# Nanobody mutations at an interface with corrinoid adenosyltransferase

The target was a corrinoid adenosyltransferase from the Microgenomates group.

Target sequence: MSIYTKTGDKGMTSIFGGKRVPKSAIQIEAIGAVDEASSFLGFALGAEVDKTTRKRLSDIQHDLYQLMGYLAGVKLQDKELMARVSFLEKEIDCMEKALPKLTRFILPQGSEASVRLHLARVAVRRAERQVVHFLKNSQEKLAGSATILQYLNRLSDYLFVLARTFNRGEKIT

Starting nanobody (VHH), numbered sequentially along the chain: QVQLVESGGGLVQAGGSLRLSCAASGSVSDILVMGWYRQAPGKQRELVAAIINERRIVYADSVKGRFTLSRDNAKNTVYLQMNSLKPEDTAVYYCNVYIGSEYWGQGTQVTVSS

This is the structural model for those sequences.
């Protein structure tokens, strides 16, 4: 079964009524960036991580799958997504409370797990930018779009802090 | 839900040792952080040592090399071995556990005489 149709190959946006802004391309780029971020979390799961972290990363991949659906037009489950934002915030606060305070930037180096989590982090940051771009170019406001951006922003913070927990110390710049 | 039982405090002369323990019971799956904080009179509560994700152990600079944190996952118990104790280690020591919510022990007094 083919996962594609050939209608996109004809440049439909330019044929049926003059010039269009390539809004579907911007949407596809945003969804693709979120999918890429999920793939980097899968890469992080290939490293040696504890059972709790494994569960966390798998749950986050599920969240990202739902976000891709929301960006594609599926109705947003806003209360459930906000609960996921709150969960990430609590986890960050708990870990940061115990971690050494940072007074300088750190290099994204360390254990295999830590490095892979940093790759996922920067992929999430890129996805956030693509989603902002999509939302700014949308003619209709997506209900709960602020929550989507809160989630992605908080997720990048979560992955930063989580990556620190897989190192014995930090490489300061 | 989650109950924390602390033990091992007391009075000790400078240079001595104490071992604190904190046993968590109840709904204690998926423990993210276990550790110890302390509060001396007139001061803010400060981190002593914690273990995060069963992997990263963090110590306050003032206790590094003297204190050792360990965890028995089968018993959901964290231990703080305190060696080479100093009068400035005198404080109430609180067990801290995070399992989706934050839990605190009642505190145990450690007094180090000079």
């Amino acid at each position: 079964m083919s996962i594609y149709t050939k209608t996109g190959d004809k440049g439909m946006t330019s044929i049926f009524g003059g010039k269009r802004v390539p809004k579907s391309a911007i949407q596809i780029e945003a969804i693709g960036a979120v999918d890429e971020a999920s793939s980097f979390l899968g890469f992080a799961l290939g490293a040696e991580v504890d059972k709790t972290t494994r569960k966390r990363l798998s749950d986050i991949q599920h969240d990202l799958y739902q976000l891709m659906g929301y960006l594609a037009g599926v109705k947003l489950q806003d209360k459930e997504l906000m609960a996921r934002v709150s969960f990430l915030e609590k986890e960050i606060d708990c870990m940061e409370k115990a971690l050494p305070k940072l007074t300088r930037f750190i290099l994204p180096q360390g254990s295999e797990a830590s490095v892979r989590l940093h790759l996922a982090r920067v992929a999430v940051r890129r996805a956030e930018r693509q989603v902002v771009h999509f939302l700014k170019n949308s003619q209709e406001k997506l209900a709960g779009s602020a929550t989507i951006l809160q989630y992605l922003n908080r997720l990048s913070d979560y992955l930063f802090v989580l990556a620190r927990t897989f190192n014995r110390g930090e490489k300061i710049t | 839900q989650v109950q924390l039982v602390e033990s091992g405090g007391g009075l000790v002369q400078a240079g001595g040792s104490l071992r604190l323990s904190c046993a968590a019971s109840g709904s204690v799956s998926d423990i993210l952080v276990m550790g110890w904080y302390r509060q001396a009179p007139g001061k803010q509560r400060e981190l002593v040592a914690a273990i995060i994700n069963e992997r990263r152990i963090v110590y306050a600079d003032s206790v590094k090399g003297r204190f050792t944190l360990s965890r028995d996952n089968a018993k959901n118990t964290v231990y703080l071995q305190m060696n080479s104790l100093k009068p400035e280690d005198t404080a109430v020591y609180y067990c801290n556990v995070y399992i989706g919510s934050e839990y605190w022990g009642q505190g145990t007094q450690v007094t180090v005489s000079s």

All structures and binding outcomes described here were computed, and none was measured.

## CDR1 and CDR2 around target Met95 and Phe166

The CDR1 mutation L32I was predicted to destabilize the complex relative to the starting design. Binder Leu32 had rested against Met95 in a target helix, whereas the isoleucine variant could not be placed on the target with confidence. The two side chains are similar in size and hydrophobicity, so the site may be sensitive to shape.

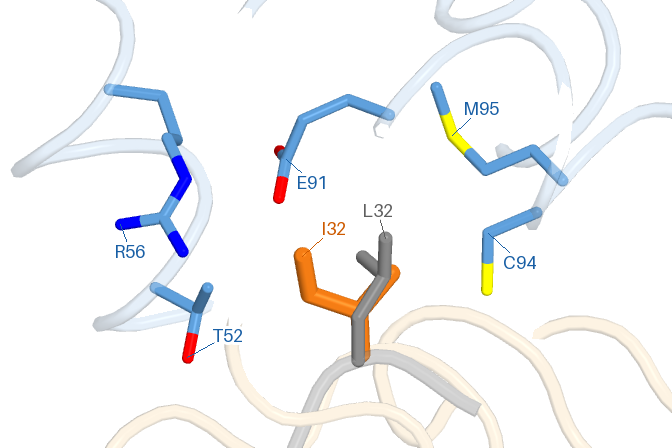
L32I near target Glu91, Cys94 and Met95, with the old side chain in gray, the new one in orange and target residues in blue. These views use one predicted model apiece and draw its polar contacts as dashes; a bond that most other predictions lack is treated as absent in the text.

In CDR2, I52V was expected to hurt binding. Binder Ile52 had touched target Met95, Ala98, Leu99 and Thr165, bridging two helices and a loop. No reliable complex emerged with valine, which is one carbon shorter and may have left this largely nonpolar patch underfilled.

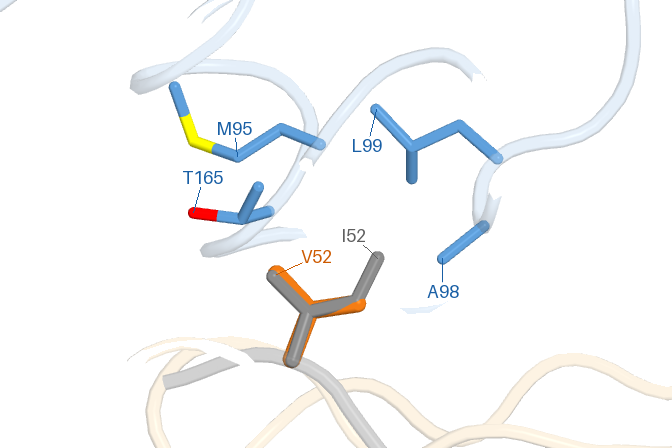
I52V among target Met95, Ala98, Leu99 and Thr165.

The variant combining R55S in CDR2 with I99T in CDR3 was computed to be unfavorable. Binder Arg55 had lain against target Phe166, while binder Ile99 had made no consistent contact. The variant's placement was uncertain. Serine offers little surface to cover a phenyl ring, but the effects of the two mutations could not be separated.

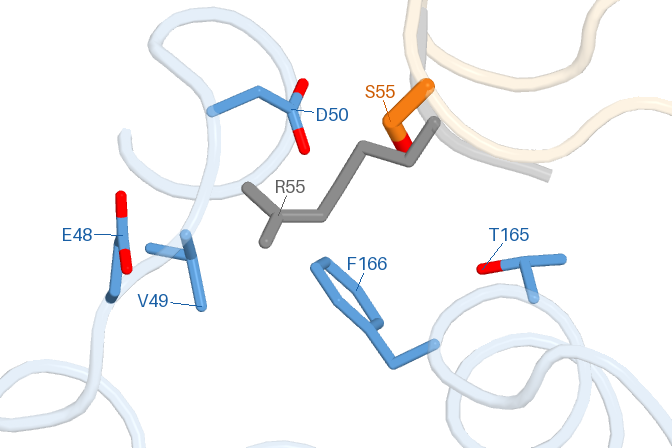
R55S, superposed on the earlier pose, with target Asp50, Thr165 and Phe166.

## CDR3 and CDR1 along the target's Cys94–Lys97 helix

The CDR3 mutation E102D was predicted to destabilize the complex. Binder Glu102 had formed a salt bridge with target Lys97, and the aspartate variant had no well-defined binding mode. Aspartate keeps the negative charge but holds it one methylene closer to the backbone, perhaps too far from the lysine.

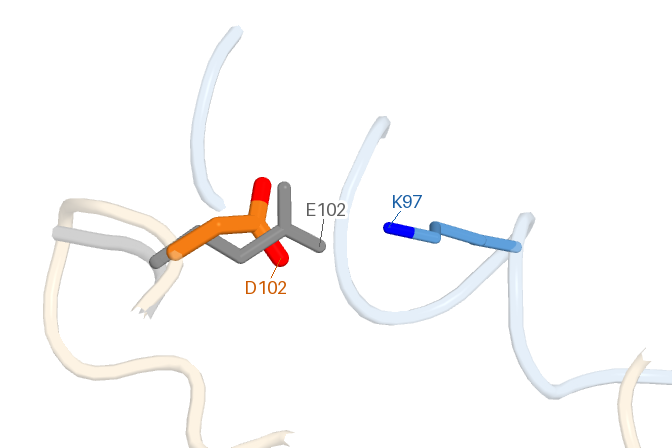
E102D, superposed on the earlier pose, with target Lys97.

At the same position, E102A was expected to hurt binding. Alanine removed the carboxylate that had paired with target Lys97, and again no dependable pose was found. Together, the two variants suggested that both the charge and the reach of glutamate mattered.

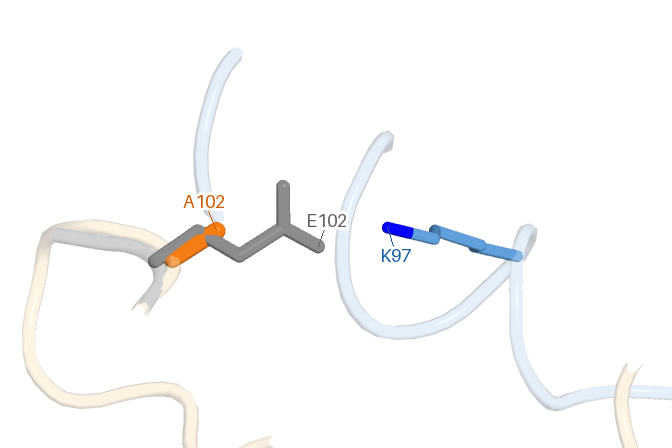
E102A, superposed on the earlier pose, with target Lys97.

The computed effect of V33R, in CDR1, was unfavorable. Binder Val33 had made a compact nonpolar contact with target Cys94, whereas the arginine variant could not be docked convincingly. A long, charged side chain was probably hard to accommodate against this helix face. The starting design remained the current lead.

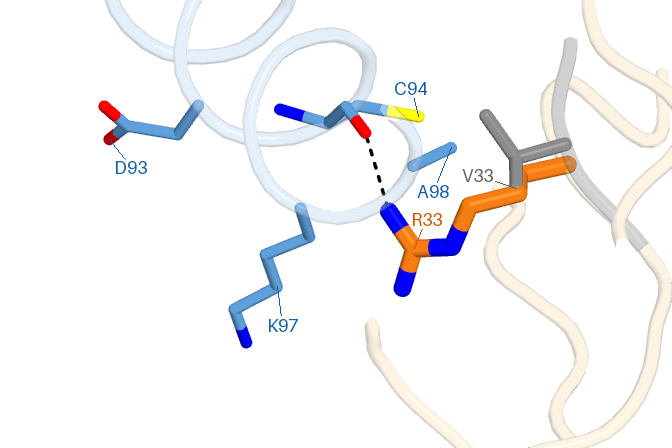
V33R beside target Asp93, Cys94, Lys97 and Ala98.

## CDR1 and CDR2 near target Thr52, Met95 and Asn167

Together, D30N in CDR1 and R55Y in CDR2 were predicted to stabilize the complex, and this variant became the current lead. Binder Asp30 had only grazed target Thr52 and Arg56, while the neutral Asn30 settled against Thr52. Binder Tyr55 kept the contact that arginine had made with target Phe166 and added Asn167, plausibly because a flat ring suits that surface.

Elsewhere, binder Asn53 gained contact with target Phe166, binder Glu54 met target Asp50 despite their like charges, and binder Tyr98 lost contact with target Lys90. Neither mutation was tried alone, so the gain belonged to the pair.

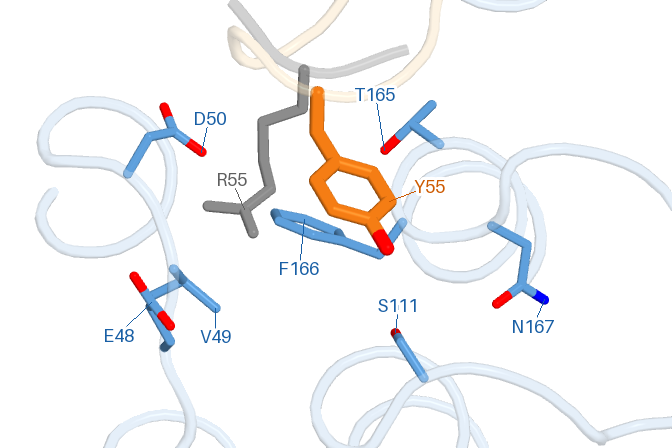
R55Y with target Asp50, Thr165, Phe166 and Asn167.

Introduced into this new lead, L32H was computed to be strongly unfavorable. The contact between binder Leu32 and target Met95 gave way to a complex with no trustworthy pose. A rigid, polar imidazole may be a poor match for a site that had held an aliphatic side chain against methionine.

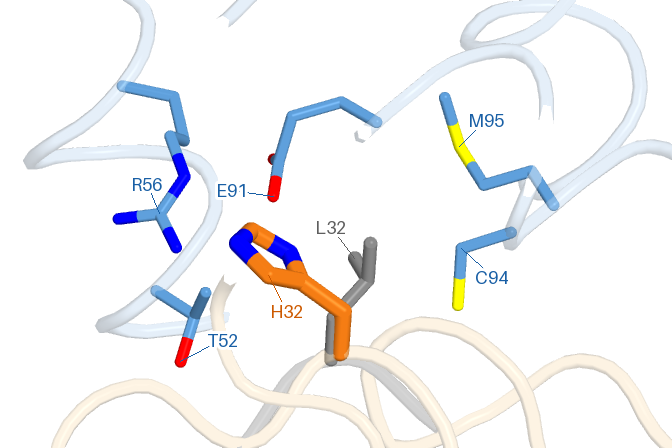
L32H, superposed on the earlier pose, with target Thr52, Cys94 and Met95.

## The target's Cys94–Pro100 stretch

The CDR2 mutation V58T was expected to help binding and was carried forward. Binder Val58 had touched target Ala98, Leu99 and Pro100, where the helix runs into a loop. Thr58 stayed against Ala98 and Pro100 and formed a hydrogen bond to the Ala98 backbone.

Threonine resembles valine in shape, and backbone carbonyls at the end of a helix often lack partners, so the added hydroxyl was a likely source of the gain. This came despite the loss of contacts between binder Tyr37 and target Lys97 and between binder Glu54 and target Asp50.

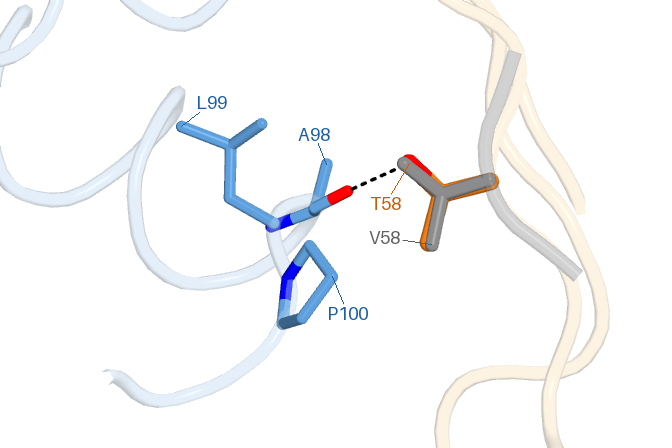
V58T beside target Ala98, Leu99 and Pro100.

In CDR1, L32V was predicted to stabilize the complex substantially, and the variant became the current lead. Binder Leu32 had been lying against target Thr52 and Met95, whereas Val32 touched Cys94 and Met95. The Tyr37–Lys97 and Glu54–Asp50 contacts returned, and binder Tyr55 gained a backbone hydrogen bond with target Arg168. Packing was lost between binder Thr58 and target Ala98 and between binder Tyr98 and target Glu91.

A smaller side chain may have let the nanobody seat itself better against the helix. That reading also fitted the poorer predictions for the larger isoleucine and histidine, although those were made in earlier leads.

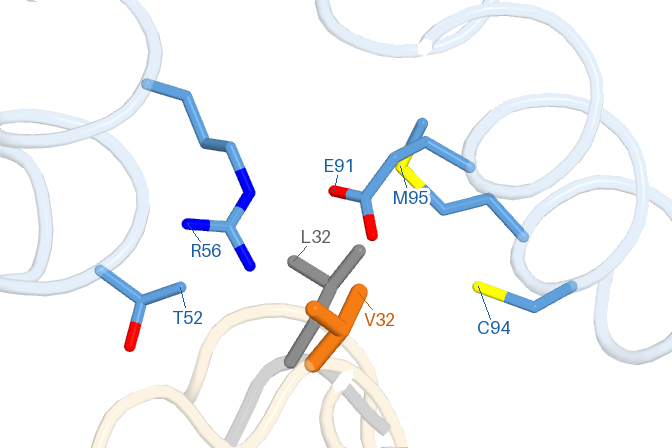
L32V with target Thr52, Cys94 and Met95.

## CDR2 at the target's Arg164–Glu170 segment

The mutation Y55N was expected to hurt binding. Binder Tyr55 had extended across target Phe166, Asn167 and Arg168, with a backbone hydrogen bond to Arg168. Asn55 retained only Phe166 from this set and formed a hydrogen bond to target Asp50.

Binder Asn53 also lost its hydrogen bond to target Thr165 and its contact with Phe166. Binder Tyr37 left target Lys97, while binder Thr58 regained packing against target Ala98. The new polar contact apparently could not replace the broad coverage of the aromatic ring.

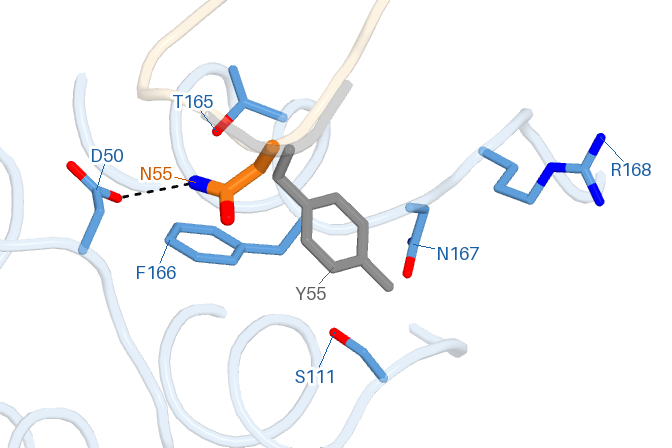
Y55N with target Asp50, Phe166, Asn167 and Arg168.

A variant carrying both V33Q and R56Y was computed to be highly unfavorable. Binder Gln33 still touched target Cys94, as valine had. Binder Arg56 had lain along target Leu99, Thr165, Arg168 and Gly169, hydrogen-bonded to the backbones of Arg164 and Asn167, and formed a salt bridge with Glu170, despite the like charge of Arg164 nearby. Tyr56 touched target Leu99, Pro100, Thr165 and Asn167 but kept none of those polar bonds.

Binder Val32 also lost target Cys94 and Met95, and binder Tyr37 lost target Lys97, although binder Thr58 picked up packing on target Ala98. Removal of the arginine's network was a plausible cause, but the bulkier, polar Gln33 could also have displaced CDR1.

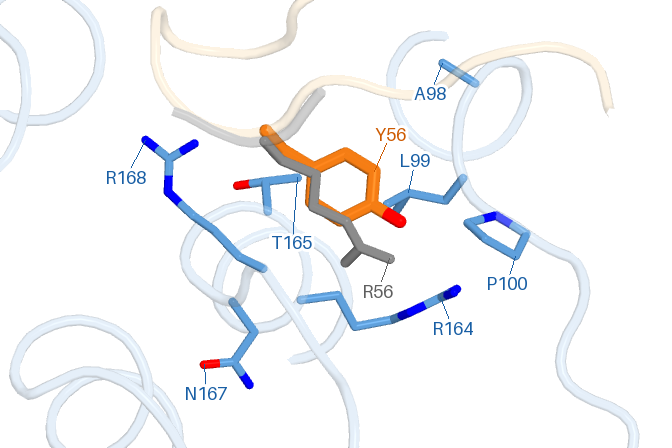
R56Y with target Leu99, Pro100, Arg164, Thr165 and Asn167.

## The CDR1 rim and the CDR2 contacts at target Thr165 and Phe166

The CDR1 mutation S29Q was computed to be essentially neutral, and the current lead was retained. Neither serine nor glutamine at this binder position contacted the target consistently, so the longer side chain probably just extended into solvent.

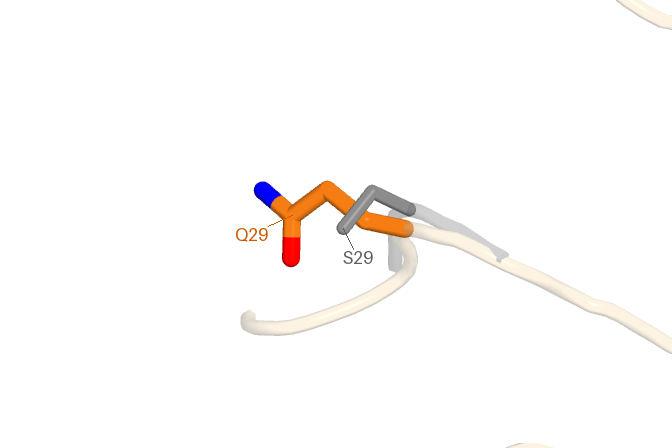
S29Q, with no target residue near enough to be drawn.

Combining A50P and N53L in CDR2 was predicted to destabilize the complex severely. Binder Ala50 had only brushed target Ala98, while binder Asn53 had hydrogen-bonded to target Thr165 and rested against Phe166. The variant yielded no credible pose. Leucine cannot make that side-chain hydrogen bond, and proline could distort the strand leading into CDR2, so either mutation or both may have been responsible.

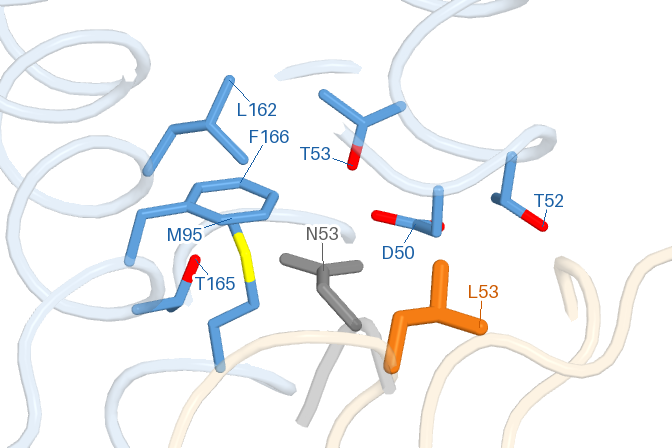
N53L, superposed on the earlier pose, with target Asp50, Thr165 and Phe166.

The mutation Y55D was expected to hurt binding greatly. With the binder's tyrosine no longer spanning target Phe166, Asn167 and Arg168, the nanobody's position became uncertain. Aspartate lacks the ring, as asparagine did, and it adds a negative charge that might be repelled by target Asp50. This could explain why the predicted penalty was larger than for Y55N.

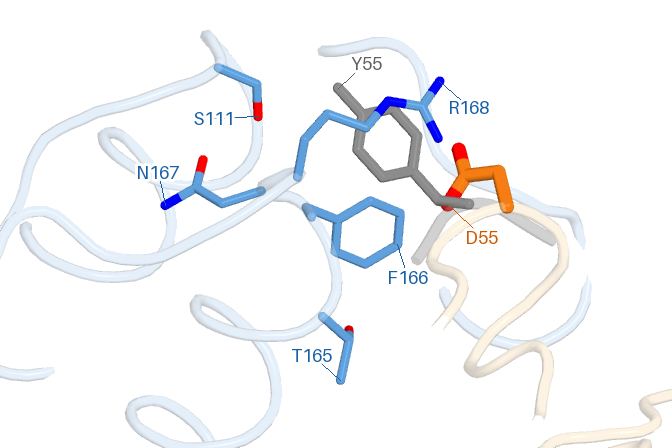
Y55D, superposed on the earlier pose, with target Phe166, Asn167 and Arg168.

In CDR1, N30Q was predicted to leave the stability of the complex about unchanged, and it was not carried forward. In the current lead, binder Asn30 only skimmed target Thr52, Lys55 and Arg56. The longer Gln30 reached target Lys55 and hydrogen-bonded to target Arg56. The added contacts did not explain the unchanged outcome, though polar bonds at an exposed rim often contribute little because they compete with water.

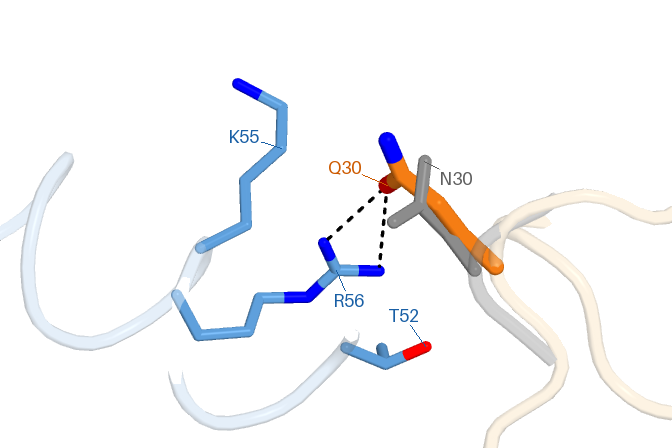
N30Q with target Thr52, Lys55 and Arg56.

## The interface as a whole

The best design carried D30N, L32V, R55Y and V58T. It had a confidently modelled interface and was predicted to bind far better than the starting nanobody.

Final sequence: QVQLVESGGGLVQAGGSLRLSCAASGSVSNIVVMGWYRQAPGKQRELVAAIINEYRITYADSVKGRFTLSRDNAKNTVYLQMNSLKPEDTAVYYCNVYIGSEYWGQGTQVTVSS

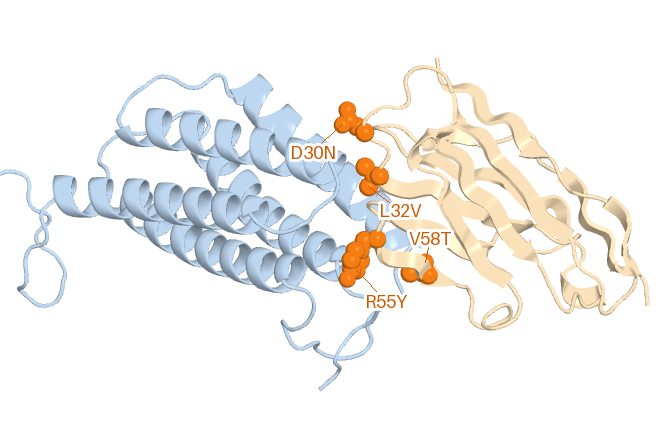
The final complex, with the target in pale blue, the binder in pale orange and side chains that differ from the start as orange spheres.

Along the target's Cys94–Leu99 stretch, the predictions favored closely fitted nonpolar side chains: valine at binder positions 32 and 33 against Cys94 and Met95, and isoleucine at position 52 reaching across to Thr165. They also favored a threonine at position 58 to hydrogen-bond with the target's Ala98 backbone, and a glutamate at position 102 to pair with target Lys97. Binder framework residues Tyr37 and Leu47 touched the same helix but were not varied.

At the target's Arg164–Glu170 segment, the best-supported preference was for tyrosine at binder position 55, covering Phe166 through Arg168. The predictions also favored keeping binder Asn53 for target Thr165, and binder Arg56 for the target backbone and Glu170, although both were changed only in paired mutations. Glutamine at binder position 29 or 30 made little computed difference.

The predictions argued against larger residues at binder positions 32 and 33, shorter ones at 52 and 102, and small polar or especially acidic ones at 55. Proline at position 50 was suspect but was never tested alone.